User: A histidine set among leucines on a helix marks this site on the DUF4440 domain-containing protein from Acidobacteriaceae. My binder is an antibody Fv, with heavy (HC) and light (LC) chains each numbered sequentially.

Target: MTAKTVLQTHHLVFYQALLDQDWSSLAELYADDYSLVRSNGSALSKEEVLTDLQSGDLVFRSIKLTNVLVRLIGSVALLTGDSQTIAERGGVEFVSHFRLVAVYVEDEGRIRLLHFQSTDIPAAHNAWLG

Starting design: VH: EVQLQQSGPELVQPGASVKISCKTSGYKFTVNEIHWVKQSHGKSLEWIGGIFAGSGITSYKQSFKDKATLTVDKSSSTAYMELNSLTSEDSAVYYCATQRFKYWGQGTLVTVSA VL: DILLTQSPAILSVSPGERVSFSCRASQSVDDDLHWFQQRINGSPRLLIEYVFFLHSGIPSRFSGSGSGTDFTLTINSVESEDIADYYCQQDSSDPYTFGSGTKLEIK

Structure prediction before any mutation:
Amino acid sequence: MTAKTVLQTHHLVFYQALLDQDWSSLAELYADDYSLVRSNGSALSKEEVLTDLQSGDLVFRSIKLTNVLVRLIGSVALLTGDSQTIAERGGVEFVSHFRLVAVYVEDEGRIRLLHFQSTDIPAAHNAWLG
Amino acid sequence: EVQLQQSGPELVQPGASVKISCKTSGYKFTVNEIHWVKQSHGKSLEWIGGIFAGSGITSYKQSFKDKATLTVDKSSSTAYMELNSLTSEDSAVYYCATQRFKYWGQGTLVTVSA
Amino acid sequence: DILLTQSPAILSVSPGERVSFSCRASQSVDDDLHWFQQRINGSPRLLIEYVFFLHSGIPSRFSGSGSGTDFTLTINSVESEDIADYYCQQDSSDPYTFGSGTKLEIK
Repeated sequence: MTAKTVLQTHHLVFYQALLDQDWSSLAELYADDYSLVRSNGSALSKEEVLTDLQSGDLVFRSIKLTNVLVRLIGSVALLTGDSQTIAERGGVEFVSHFRLVAVYVEDEGRIRLLHFQSTDIPAAHNAWLG
Repeated sequence: EVQLQQSGPELVQPGASVKISCKTSGYKFTVNEIHWVKQSHGKSLEWIGGIFAGSGITSYKQSFKDKATLTVDKSSSTAYMELNSLTSEDSAVYYCATQRFKYWGQGTLVTVSA
Repeated sequence: DILLTQSPAILSVSPGERVSFSCRASQSVDDDLHWFQQRINGSPRLLIEYVFFLHSGIPSRFSGSGSGTDFTLTINSVESEDIADYYCQQDSSDPYTFGSGTKLEIK
């Protein structure tokens, strides 16, 4: 597992699956104990996230990643960066701007997403209010 | 398997309008964007705008906001671009493409006669 | 708008030679830089996504490198079927833009 293969997985497997609604690829990417922590503090298991996505209520239109950094620590990779996401929930568009961490692990030669967490960026939040 | 089939060439007079179709197959139309790209003879590719097929929400390059109108017909999985008030500067090949330009139509030649 | 400048405008090489295409962005595009091939009378074809990663079905003789504002597409050993125009493209910011293009000719 290298910084390039983590970046490749993040763009071409993770984001790709979200954008294409490829839930089987996403389920394969997620570790069995995958967890998501949203910027509002709610925590979701792999099953809860997949159920939400499979409902079709949340639809991603655009996911942009900037200021990306990958740190390799043994069999673990920490991917951090800033994201602007354009999505629809229940047909209503929203824009999110947040810092993120994605934790990737290598298990039996496969890269798995173990944890994803986001924190709202106050400057973008203030800009949207202003 | 993903296919984008565009309507045939158009020869039009200045001041007219043209509507180009882009029929898609082999993917989930309503959860994807269709983008439109202009290529004038001997020139590079220029992004015109995009439309999210599910909601009909559009984005346009500023220079095309008053020139192009993007629409979709979900029942036929077809995207459309209408170009209005045509001039010789609008003579070009126009492409439709999927999200992130992964798949492209064959192109539609629009010729605006002098 | 982010300007993508490709150089040279024309590359003329013999079969089997290594060739490189340059793309320079007017500002950083992070890793949102992609490469396309367009054969005469054909549609653009995605070659490389996110600077480095070959699109499905693209021969391994193609590779990409670079970061920030300077990017390179390389064909390790040119084949006659590679006669085409080559474009870089960014989707880091709106509007999306394509490079000026480089034409590859075979001697």

What are your answers based on?

Reply: Every structure and binding verdict here comes from computation, not experiment.

User: Rate LC p.Tyr50Arg + p.Ser93Arg: helps, hurts, or neutral?

Reply: It hurts predicted binding badly, so the starting design stays. LC Tyr50 rests against target His11 and Leu12, while LC Ser93 grazes target Lys64. The variant has no reliable placement, so its contacts are unknown. Losing a ring against the helix could be costly, as could putting a positive charge near a lysine, but this round cannot separate the two.

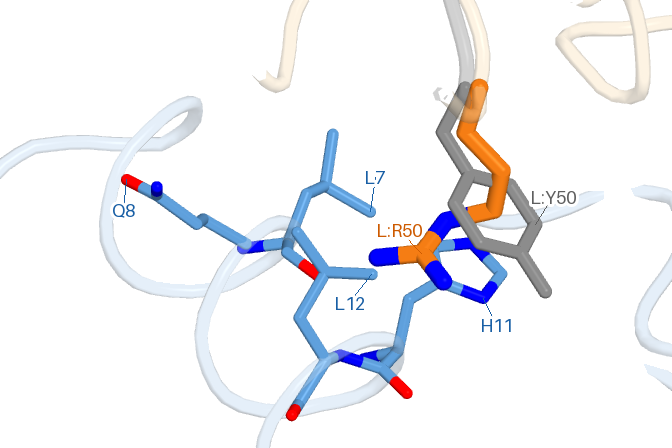
LC p.Tyr50Arg is overlaid on the earlier pose, with the old side chain gray, the new one orange, and target Leu7, Gln8, His11 and Leu12 blue. The close-ups each come from a single predicted structure, whose polar contacts are dashed; some don't hold up in repeat predictions, and the text doesn't count them.

User: Quick sanity check on LC p.Asp31Thr + p.Glu49Val: gain, loss, or wash?

Reply: A predicted loss, and neither is kept. LC Asp31 hydrogen-bonds to target His11 and packs against it, whereas threonine hardly reaches it. In the framework, LC Val49 packs against target Leu12, which the glutamate only brushes, but LC Phe53 loses target Leu7. The added nonpolar contact apparently fails to offset those losses.

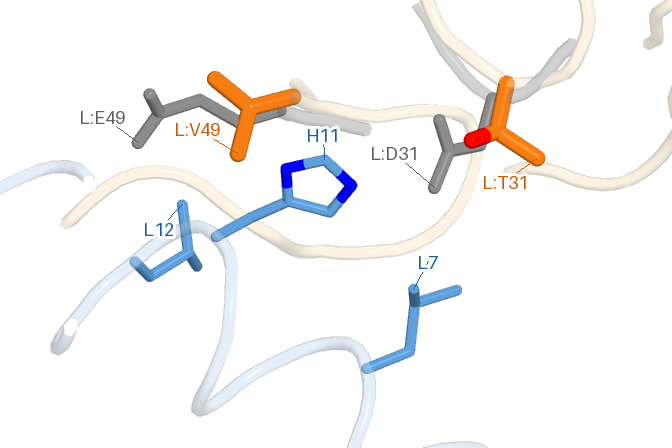
LC p.Asp31Thr + p.Glu49Val appear with target Leu7, His11 and Leu12.

User: After HC p.Ile57Thr, is binding worse than in the best design so far, better, or similar?

Reply: Predicted binding is about the same, and the replacement is not adopted. HC Ile57, in CDR-H2, lies against target Arg61 and Glu93. The smaller, more polar threonine keeps only Arg61, suggesting that the Glu93 contact adds little.

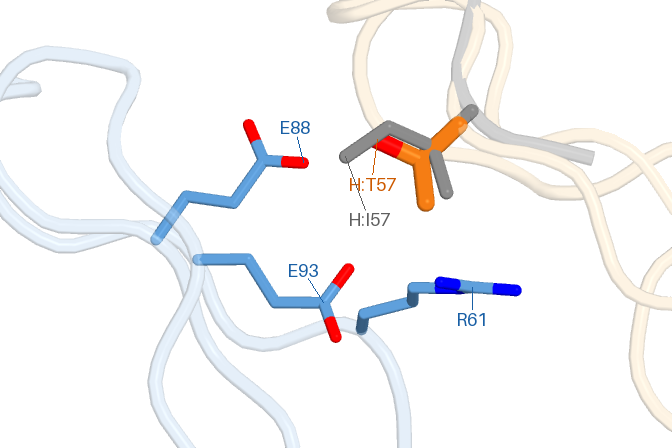
HC p.Ile57Thr appears with target Arg61, Glu88 and Glu93.

User: Should I prioritize HC p.Val31Ser + HC p.Arg100Tyr + LC p.Asp31Tyr when choosing which binders to make?

Reply: No, set it aside; predicted binding falls sharply. Beforehand, HC Val31 packs against target Gln21, HC Arg100 hydrogen-bonds to target Gln16, and LC Asp31 bonds to target His11. Afterwards, no dependable bound arrangement emerges. Two bulky rings may be hard to accommodate, but with three contact positions changed, none can be singled out.

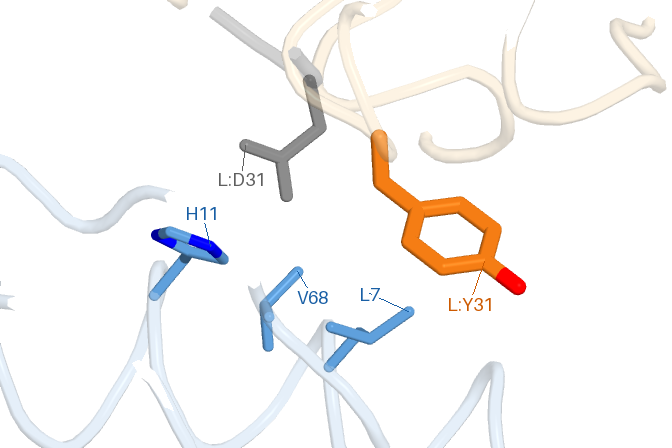
LC p.Asp31Tyr is shown with target Leu7, His11 and Val68.

User: Briefly: LC p.Tyr50Gly + p.Phe52His + p.Phe53His and binding?

Reply: They greatly impair it in the prediction and are dropped. The three original CDR-L2 rings together cover target Lys4, Leu7, Gln8, His11 and Leu12. Glycine removes one side chain, and histidines are smaller and more polar than phenylalanines, so they probably suit the leucines less well. The variant's position is too uncertain to confirm that.

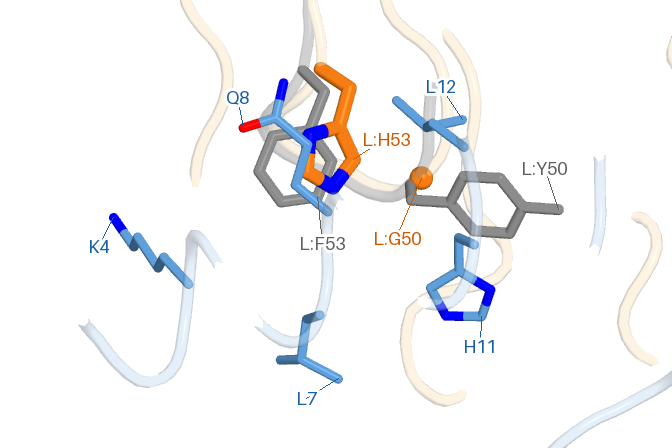
LC p.Tyr50Gly + p.Phe53His are overlaid on the earlier pose beside target Lys4, Leu7, Gln8, His11 and Leu12.

User: Rate LC p.Tyr50Gln + p.Phe52Tyr: helps, hurts, or neutral?

Reply: It hurts modelled binding severely, so the starting design still leads. Glutamine replaces the ring against target His11 and Leu12, and tyrosine adds a hydroxyl to the ring against target Lys4. No trustworthy pose reveals the new contacts. All three variants lacking LC Tyr50 fare badly, which points to that ring, although each carries other replacements too.

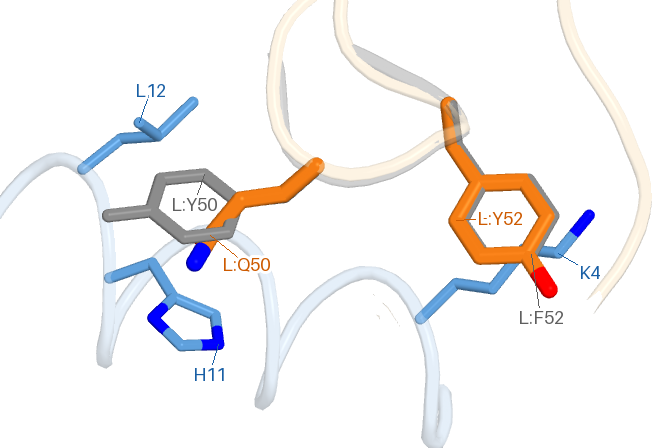
LC p.Tyr50Gln + p.Phe52Tyr are overlaid on the earlier pose beside target Lys4, His11 and Leu12.

User: Quick check on HC p.Ile57Val: gain, loss, or wash?

Reply: A predicted wash, so isoleucine stays. Like threonine, valine holds target Arg61 and gives up Glu93, so this position seems to tolerate a smaller branched side chain. The salt bridge from LC Asp94 to target Lys64 also disappears, without evident cost.

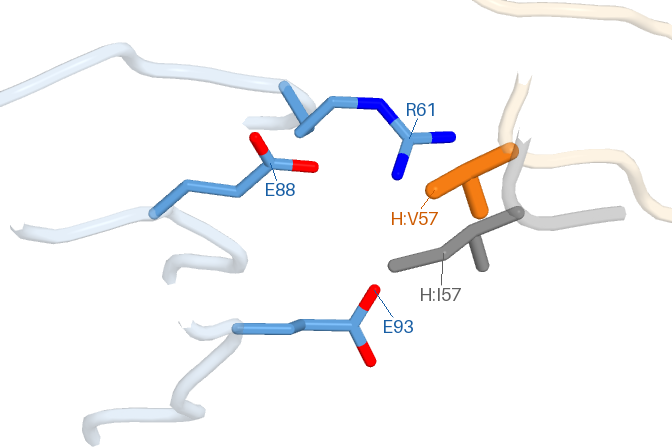
HC p.Ile57Val appears with target Arg61, Glu88 and Glu93.

User: Does HC p.Gln99Arg bind worse than the best design so far, better, or similarly?

Reply: It is predicted to bind better and is carried forward. HC Gln99, in CDR-H3, hydrogen-bonds to the backbone of target Arg61. Arginine instead packs against target Leu19 and forms a salt bridge with Asp20. Its long carbon stem and charged tip plausibly match this pairing of a nonpolar and an acidic residue. Elsewhere, HC Lys28 gains a hydrogen bond to target Gln21, and HC Ile57 loses target Glu93.

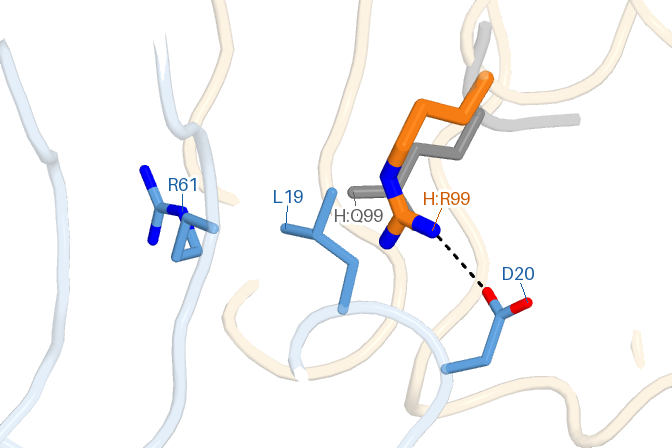
HC p.Gln99Arg is shown with target Leu19, Asp20 and Arg61.

User: Should I prioritize adding HC p.Phe52Gly?

Reply: No, keep the phenylalanine; expected binding falls. Its ring lies on target strand residues Val59 and Arg61, while glycine makes no lasting contact. The bond from HC Lys28 to target Gln21 goes too. Removing the ring likely uncovers nonpolar surface, and glycine may also loosen the loop.

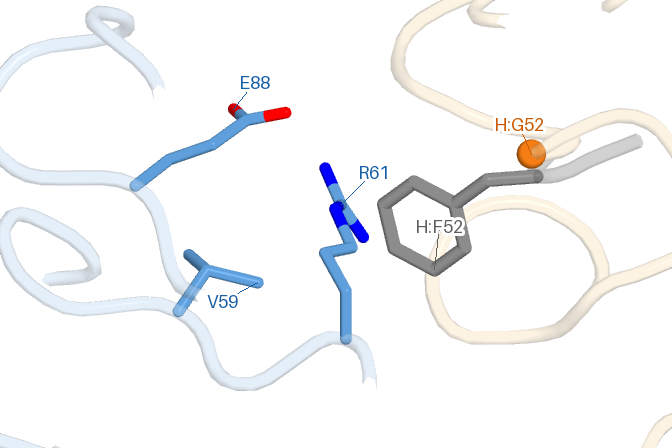
HC p.Phe52Gly appears with target Val59, Arg61 and Glu88.

User: Briefly: LC p.Phe52Leu + p.Ser93Pro and binding?

Reply: Essentially no predicted effect, and neither is kept. Leucine meets target Lys4 as phenylalanine does, so an aromatic ring seems optional there. LC position 93 has no stable contact as either serine or proline. Meanwhile, LC Glu49 gains packing against target Leu12, and HC Arg100 loses its bond to target Gln16.

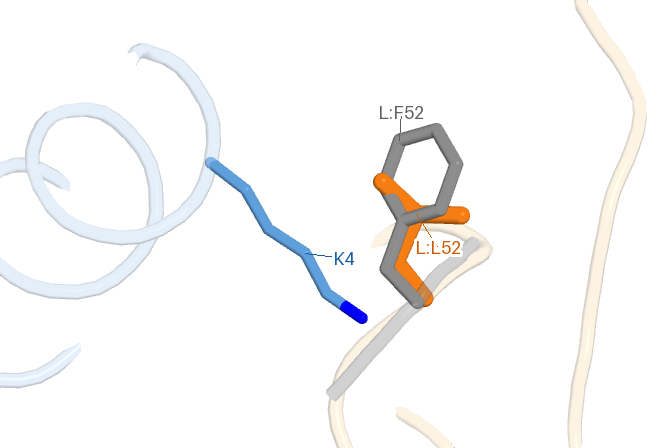
LC p.Phe52Leu is shown beside target Lys4.

User: Rate HC p.Gly54Pro + p.Lys102Arg: helps, hurts, or neutral?

Reply: It helps predicted binding, and both join the best design so far. HC Lys102 only skims target Gln16, but arginine, with its longer reach and several donor groups, hydrogen-bonds to it as HC Arg100 lets go. HC Thr30 gains a bond to target Gln21, and HC Lys28 shifts its bond to that residue's backbone. HC position 54 makes no persistent contact either way. Proline might stiffen CDR-H2, so the credit cannot go to arginine alone.

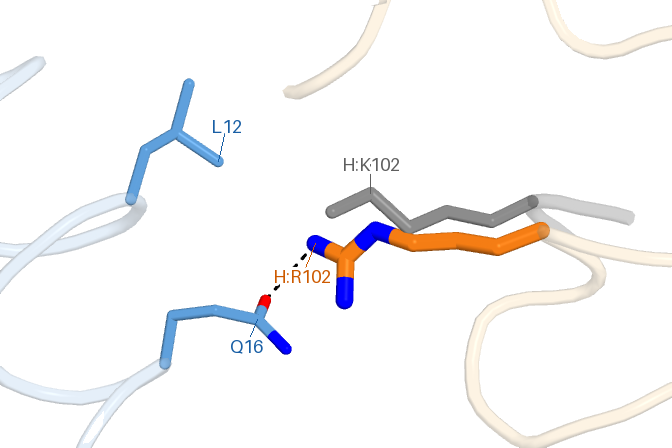
HC p.Lys102Arg appears with target Leu12 and Gln16.

User: Sanity check on LC p.Phe53Ile: gain, loss, or wash?

Reply: A computed loss, so LC Phe53 stays. Its ring spans target Lys4, Leu7, Gln8 and Leu12, whereas isoleucine reaches only Gln8 and Leu12. Being hydrophobic is apparently not enough: the breadth of the ring seems to let it cover successive turns of the helix.

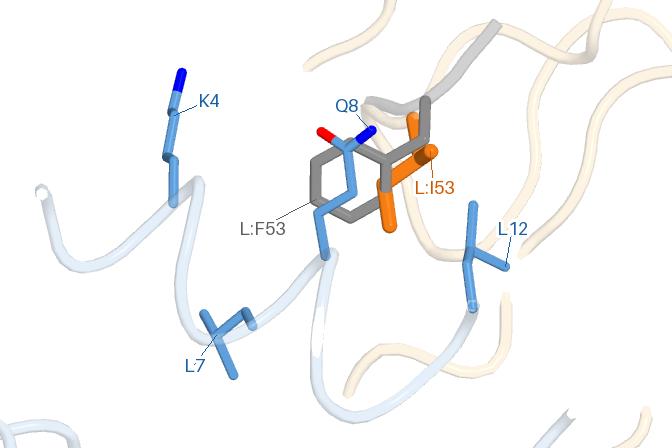
LC p.Phe53Ile is shown with target Lys4, Leu7, Gln8 and Leu12.

User: After HC p.Arg100Gln + LC p.Asp31Leu + LC p.Asp32Glu, is the binder worse, better, or unchanged?

Reply: It is expected to bind better, and all three are kept. HC Arg100 has no settled contact by now, while glutamine there hydrogen-bonds to target Gln16. LC Leu31 trades the aspartate's bond and packing with target His11 for nonpolar contact with Leu7. LC Asp32 grazes target Leu65, and glutamate also brushes His11, Ile63 and Lys64. Unlike the earlier threonine, leucine may repay the lost bond with new packing, but this round isolates no replacement.

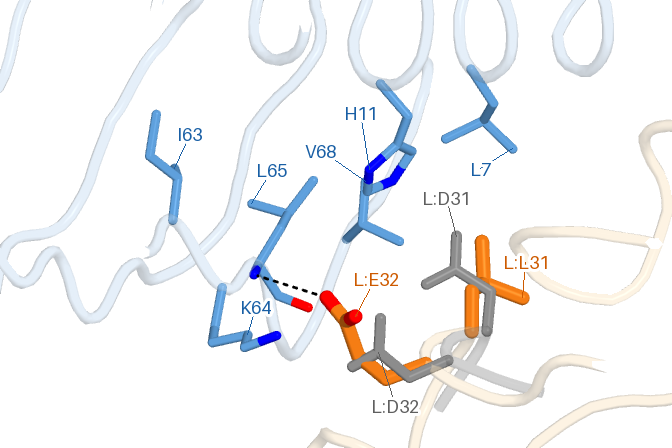
LC p.Asp31Leu + p.Asp32Glu appear with target Leu7, His11, Ile63, Lys64, Leu65 and Val68.

User: Should I prioritize LC p.Leu54Pro?

Reply: There is no particular reason to; predicted binding is about unchanged, and leucine stays. Although this position adjoins the CDR-L2 rings, neither residue makes sustained contact with the target.

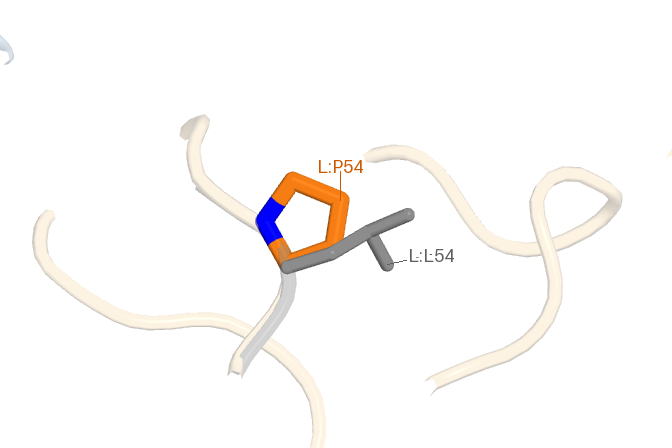
LC p.Leu54Pro is shown with no target residue close enough to draw.

User: Which design comes out best overall?

Reply: The one carrying HC p.Gly54Pro + p.Gln99Arg + p.Arg100Gln + p.Lys102Arg and LC p.Asp31Leu + p.Asp32Glu. It is predicted to bind far better than the start, with a confidently modelled interface.

Final design: VH: EVQLQQSGPELVQPGASVKISCKTSGYKFTVNEIHWVKQSHGKSLEWIGGIFAPSGITSYKQSFKDKATLTVDKSSSTAYMELNSLTSEDSAVYYCATRQFRYWGQGTLVTVSA VL: DILLTQSPAILSVSPGERVSFSCRASQSVDLELHWFQQRINGSPRLLIEYVFFLHSGIPSRFSGSGSGTDFTLTINSVESEDIADYYCQQDSSDPYTFGSGTKLEIK

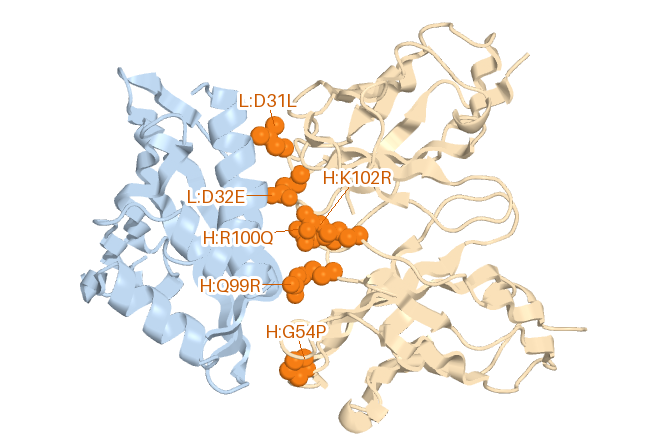
The whole final complex shows the target in pale blue, the binder in pale orange, and side chains that differ from the start as orange spheres.

User: What does this target want from a binder?

Reply: The predictions favor broad rings against the target helix from Lys4 to Leu12: phenylalanine at LC 53 and probably tyrosine at LC 50. Leucine appears sufficient at LC 52, and at LC 31 it fits against target Leu7.

On the heavy chain, they favor Arg99 against target Leu19 and Asp20, the one gain traced to a single replacement, and Phe52 over target Val59 and Arg61. Hydrogen-bonding partners also look useful, though their evidence comes from combined changes: HC Gln100 and Arg102 for target Gln16, and HC Lys28 and Thr30 for target Gln21. The final model also pairs HC Glu33 with target Arg61 and LC Asp91 with target Lys64, salt bridges that no round tests directly.

HC 57 and LC 54 tolerate the replacements tried, with no predicted gain. The predictions argue against stripping the ring from HC 52 or LC 53 and, less certainly, against putting glycine or a flexible polar side chain at LC 50.